Scientist: Our target is a DUF4219 domain-containing protein from asterids, possibly just one domain of it: MASNSDSQSSLIPIFDGDDYDYWKIKIRTVLRAEGLWNIVEKGFAEPEDEADLSEAELKKLESSRCQDARALSKLQMGVTKPIFTRISTASTAKEAWEILEGEFHGDEKVRSINLQSLKKDF

The starting binder is a nanobody, numbered sequentially along its chain: EVQLVESGGGLVQAGGSLRLSCAASGSTLSDMLTRWYRQAPGKQRELVASINSDGITNYVDSVKGRFTISRDNAENTLYLQMNSLKPEDTAVYYCWDLNFPTIPREYWGQGTQVTVSS

How does it sit?

Colleague: Every structure and binding effect here is a computer prediction, not a measurement. The nanobody lies across an acidic target loop and its flanking helices. In CDR1 and CDR2, Leu33, Arg35, Ser50 and Asn52 surround target Asp52, while Ser53 hydrogen-bonds to target Glu57. CDR3 covers the loop's earlier stretch, around target Ala45, and reaches both helices.

Scientist: True or false: Ile103 to Val with Arg105 to Gln, both in CDR3, would cost predicted binding.

Colleague: True, binding is predicted to fall, and no reliable pose emerges. Ile103 rests against target Asn38, Ile39 and Phe44, while Arg105 reaches target Asn38, Lys42 and Gly43. The shorter valine may underfill its site, but this mutant cannot separate the changes.

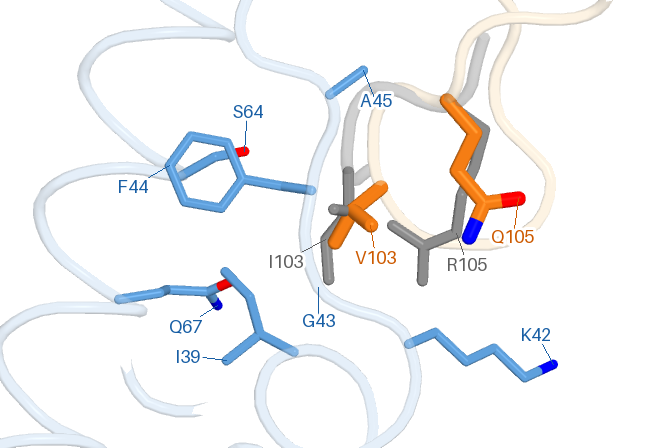
Ile103 to Val and Arg105 to Gln, overlaid on the earlier pose near target Ile39, Lys42 and Phe44, with old side chains gray, new ones orange and target residues blue. Dashes in these pictures mark polar contacts in a single prediction; the text goes by what most predictions agree on, which may be fewer bonds.

Scientist: Compared with the starting design, does Thr102 to Ser with Arg105 to Gln improve binding?

Colleague: Yes, predicted binding improves, making this the best design so far. Binder position 102 only grazes the target either way. Gln105 keeps just the hydrogen bond to the backbone of target Gly43, but removing a positive charge beside target Lys42 may help. Since glutamine is tolerated here, valine looks the likelier problem earlier.

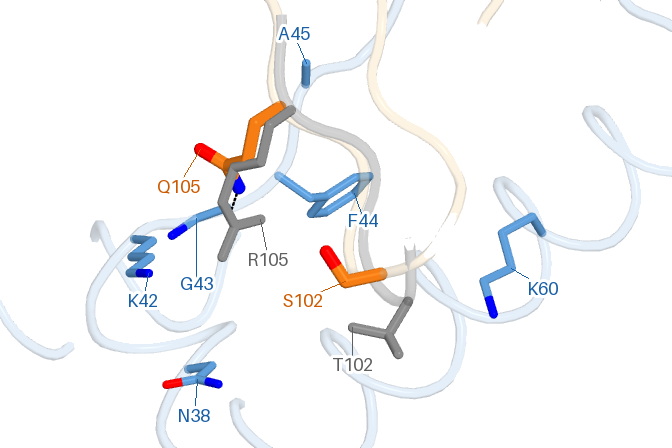
Thr102 to Ser and Arg105 to Gln, near target Lys42, Gly43 and Lys60.

Scientist: With those carried forward, does binding survive Ser53 to Thr and Phe100 to Tyr intact?

Colleague: No, it is predicted to weaken. Thr53 preserves the hydrogen bonds to target Glu57. Tyr100 gains one to that residue's backbone but loses phenylalanine's contact with target Leu53. A hydroxyl may suit that greasy spot poorly, though either change could be responsible.

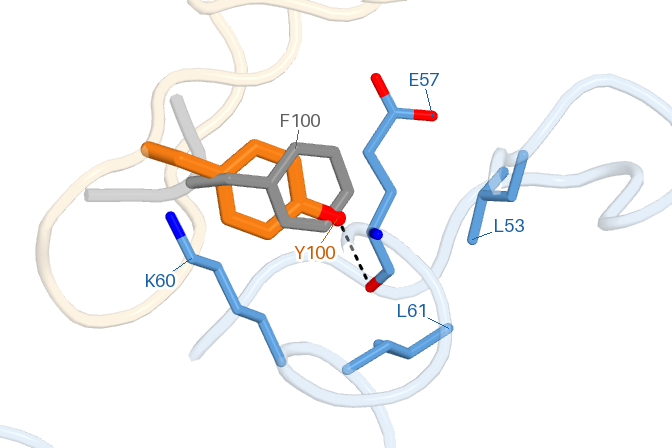
Phe100 to Tyr, beside target Leu53, Glu57 and Lys60.

Scientist: Would Leu98 to Met, in CDR3, make a stronger or a weaker candidate?

Colleague: Stronger, the predictions suggest, and it becomes the best design so far. Leucine touches only target Pro47, whereas methionine also reaches target Ala45. Its longer, flexible chain probably fits this nonpolar part of the loop more closely.

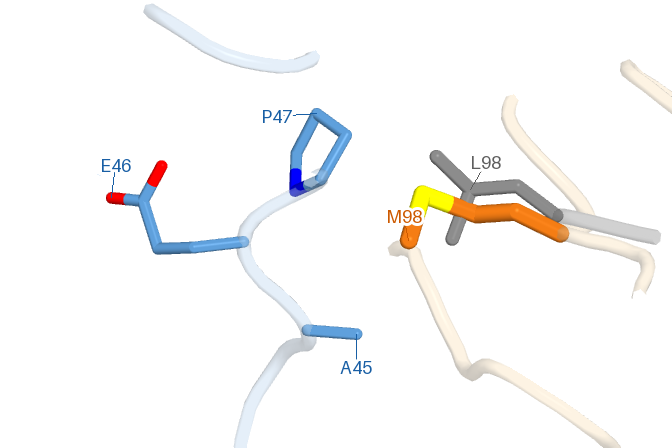
Leu98 to Met, beside target Ala45 and Pro47.

Scientist: Is binding better after Leu33 to Tyr, or not?

Colleague: It's predicted to be far worse. Tyrosine keeps leucine's contacts with target Asp52 and Leu53, hydrogen-bonds to the aspartate and reaches target Glu57. However, binder Ser50 no longer nestles against target Asp52, so the ring may crowd that site.

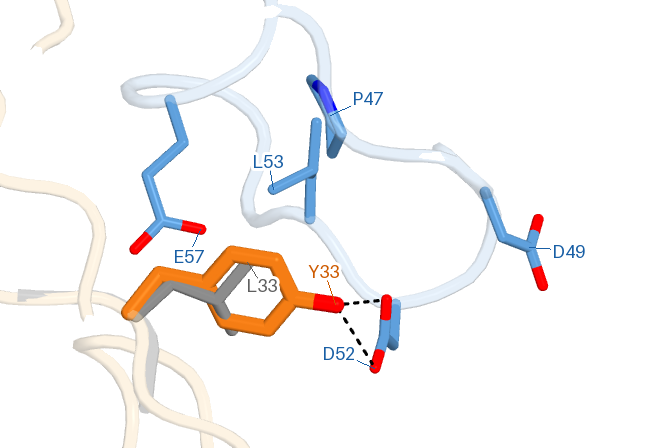
Leu33 to Tyr, near target Asp52, Leu53 and Glu57.

Scientist: True or false: Ser50 to Asp with Asn52 to Ile would cost the binder some of its hold.

Colleague: True, the predicted loss is large, with no dependable pose. Both original residues hydrogen-bond to target Asp52. Aspartate would bring like charges together, and isoleucine's side chain cannot hydrogen-bond, so either could do harm.

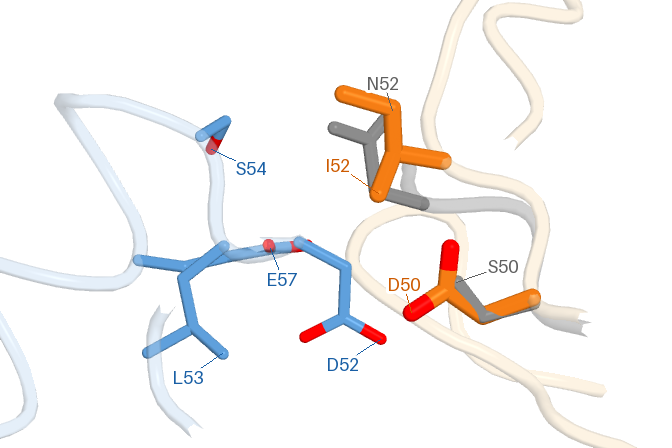
Ser50 to Asp and Asn52 to Ile, overlaid on the earlier pose near target Asp52.

Scientist: Against the best design so far, does Phe100 to Asp improve binding?

Colleague: No, predicted binding declines sharply, and the pose becomes uncertain. The phenyl ring lies against target Leu53, Glu57 and Lys60. Aspartate gives up that broad surface and would put a negative charge near the target's glutamate.

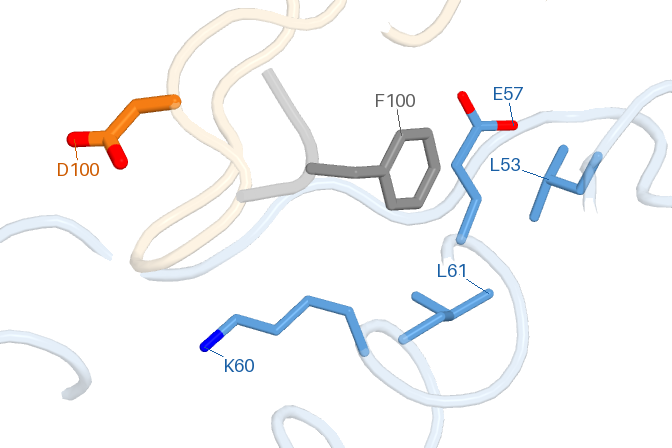
Phe100 to Asp, overlaid on the earlier pose among target Leu53, Glu57 and Lys60.

Scientist: Does binding survive Leu33 to Phe intact?

Colleague: No, it weakens in the prediction, though less than with tyrosine. Again the ring adds contact with target Glu57 while binder Ser50 loses its snug fit against target Asp52. Both aromatics seem too bulky here.

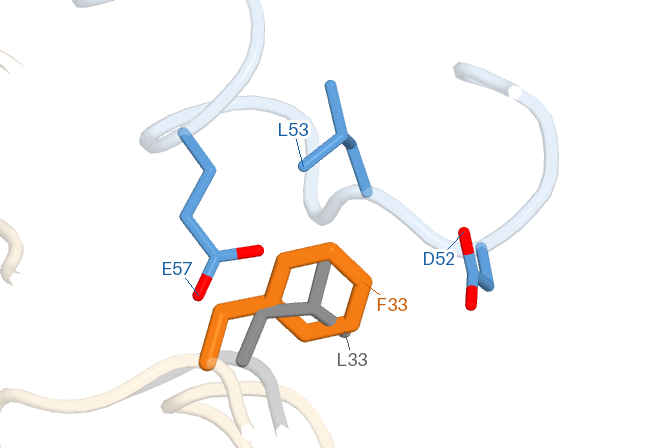
Leu33 to Phe, near target Asp52, Leu53 and Glu57.

Scientist: Would Pro104 to Ile give a stronger or a weaker candidate?

Colleague: Much weaker, by prediction, with no convincing pose. Pro104 makes a backbone-to-backbone hydrogen bond with target Ala45 and touches target Lys60 and Ser64. Proline's rigidity may help shape CDR3 in this design, but the contacts don't establish that.

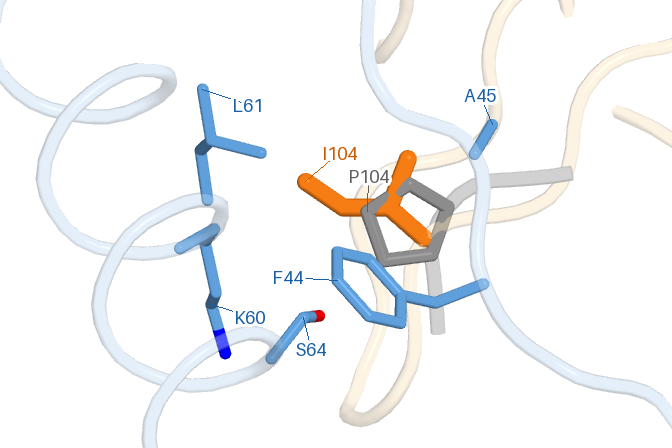
Pro104 to Ile, near target Ala45, Lys60 and Ser64.

Scientist: Is binding better after Pro101 to Gly with Glu106 to Lys, or not?

Colleague: Better, the predictions say, so both join the best design so far. Binder position 101 just brushes target Lys60 either way. Glu106 merely touches target Ala45, whereas lysine adds a salt bridge to target Glu48 and a hydrogen bond to the backbone of target Glu46. Binder Arg35, Tyr37 and Leu47 also gain contacts with target Asp49. Reversing the charge beside an acidic loop is a plausible cause, though glycine may contribute.

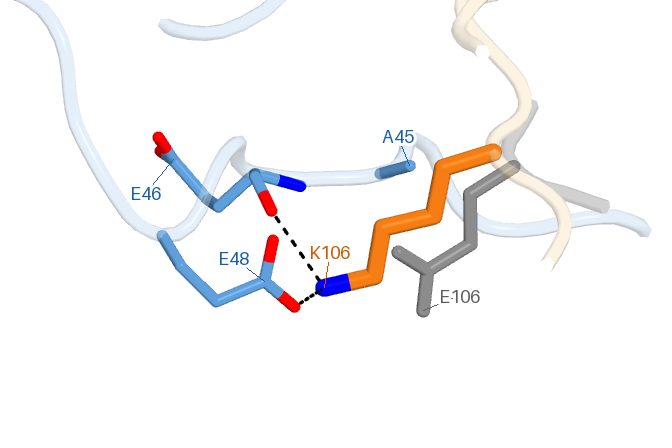
Glu106 to Lys, beside target Ala45, Glu46 and Glu48.

Scientist: True or false: Phe100 to Val would now cost binding.

Colleague: True, a great deal is predicted to go. Valine touches target Glu57 but no longer reaches Leu53 or Lys60, and the new contacts with target Asp49 vanish. Being nonpolar is apparently insufficient without the ring's reach.

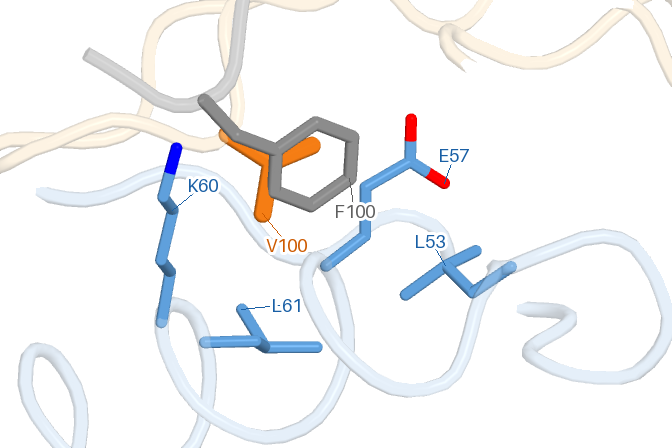
Phe100 to Val, among target Leu53, Glu57 and Lys60.

Scientist: Compared with the best design so far, does Ser53 to Arg with Pro104 to Ile improve binding?

Colleague: No, predicted binding is on a par, and neither change is kept. Arg53 gives up serine's hydrogen bonds to target Glu57 without finding a steady partner, and neighboring contacts with target Asp52 and Leu53 loosen. Ile104 keeps the backbone bond to target Ala45 and leans on it and on target Lys60 and Leu61. So proline is not always required. Why isoleucine is tolerated now is unclear, since both the background and the accompanying change differ.

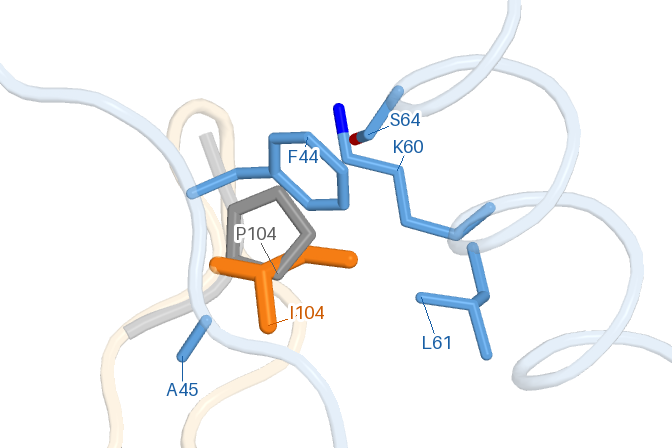
Pro104 to Ile, near target Ala45, Lys60 and Leu61.

Scientist: Does binding come through Ser50 to Asn and Ser102 to Tyr intact?

Colleague: No, it is expected to weaken. Tyr102 adds hydrogen bonds to target Asn38 and Lys60 where serine hardly made contact. But Asn50 loses serine's hydrogen bond to target Asp52, and binder Arg35 loses its salt bridge there. That disruption may outweigh the gains.

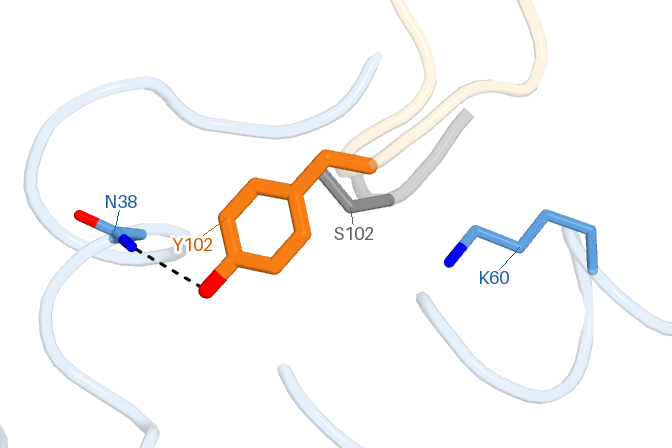
Ser102 to Tyr, with target Asn38 and Lys60.

Scientist: Would Phe100 to Glu be a stronger or a weaker candidate?

Colleague: Far weaker, it seems from the prediction, and the pose is unreliable. Glutamate might in principle pair with target Lys60, but like aspartate it sacrifices the ring and brings negative charge toward target Glu57.

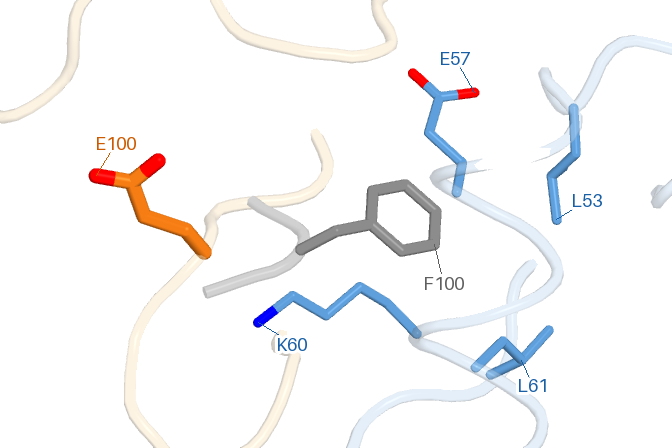
Phe100 to Glu, overlaid on the earlier pose among target Leu53, Glu57 and Lys60.

Scientist: Is binding better after Arg35 to Lys with Asn58 to Gly, or not?

Colleague: It's much worse in the prediction, without a trustworthy pose. Arg35 links the backbone of target Asp49 with a salt bridge to target Asp52, which binder Asn58 also touches. Lysine keeps the charge but lacks arginine's forked hydrogen-bonding tip, and glycine removes a side chain altogether. Their shares of the loss are unknown.

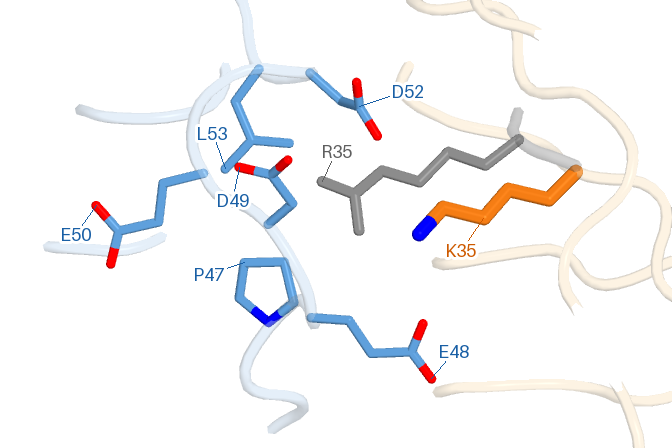
Arg35 to Lys, near target Asp49 and Asp52.

Scientist: True or false: Ser102 to Tyr with Pro104 to Trp would cost binding.

Colleague: True, predicted binding drops steeply, and the binder shifts. Tyr102 now meets target Lys42, while Trp104 only skims target Ala45, losing proline's backbone bond. New contacts form with target Ser54 and Glu57, but the side-chain contacts gained earlier at target Asp49 disappear. Two large rings may be more than this stretch of CDR3 can accommodate.

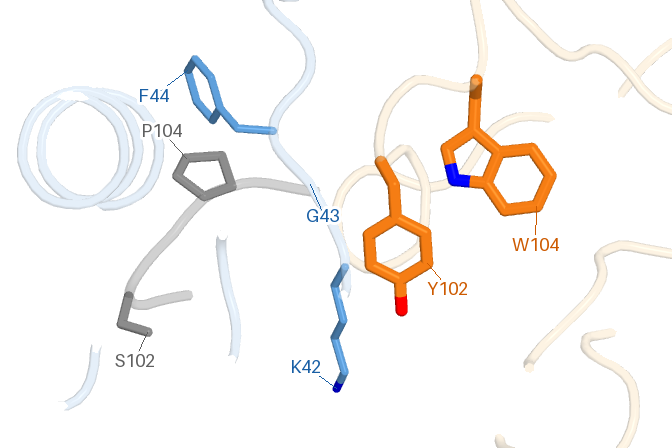
Ser102 to Tyr and Pro104 to Trp near target Lys42, Gly43 and Phe44, with the old binder overlaid on the new pose.

Scientist: Which design comes out best overall?

Colleague: The one combining Leu98 to Met, Pro101 to Gly, Thr102 to Ser, Arg105 to Gln and Glu106 to Lys: EVQLVESGGGLVQAGGSLRLSCAASGSTLSDMLTRWYRQAPGKQRELVASINSDGITNYVDSVKGRFTISRDNAENTLYLQMNSLKPEDTAVYYCWDMNFGSIPQKYWGQGTQVTVSS

Its predicted binding is far better than the starting design's, and its interface is modelled with confidence.

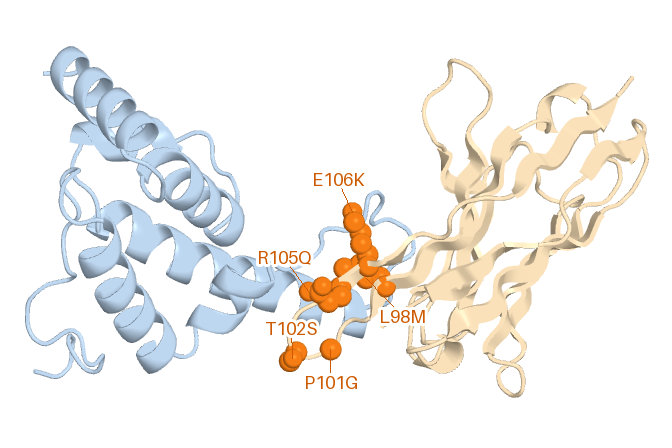
The whole final complex, with the target pale blue, the binder pale orange and side chains that differ from the start as orange spheres.

Scientist: So what does this target want from a binder?

Colleague: The predictions favor positive charges and hydrogen-bond donors along its acidic loop. Binder Arg35, Ser50 and Asn52 hold target Asp52, Tyr37 meets target Asp49, and Lys106 pairs with target Glu48, which binder Trp96 and Trp108 also contact.

Alongside, they favor well-fitted nonpolar side chains on the binder: leucine at 33, flexible methionine at 98, phenylalanine at 100 and probably isoleucine at 103. Neutral glutamine suits position 105, and position 104 should keep its backbone bond to target Ala45.

They argue against aromatics at binder position 33, small or acidic residues at 100, paired bulky rings at 102 and 104, and extra contacts bought by disturbing the network around target Asp49 and Asp52.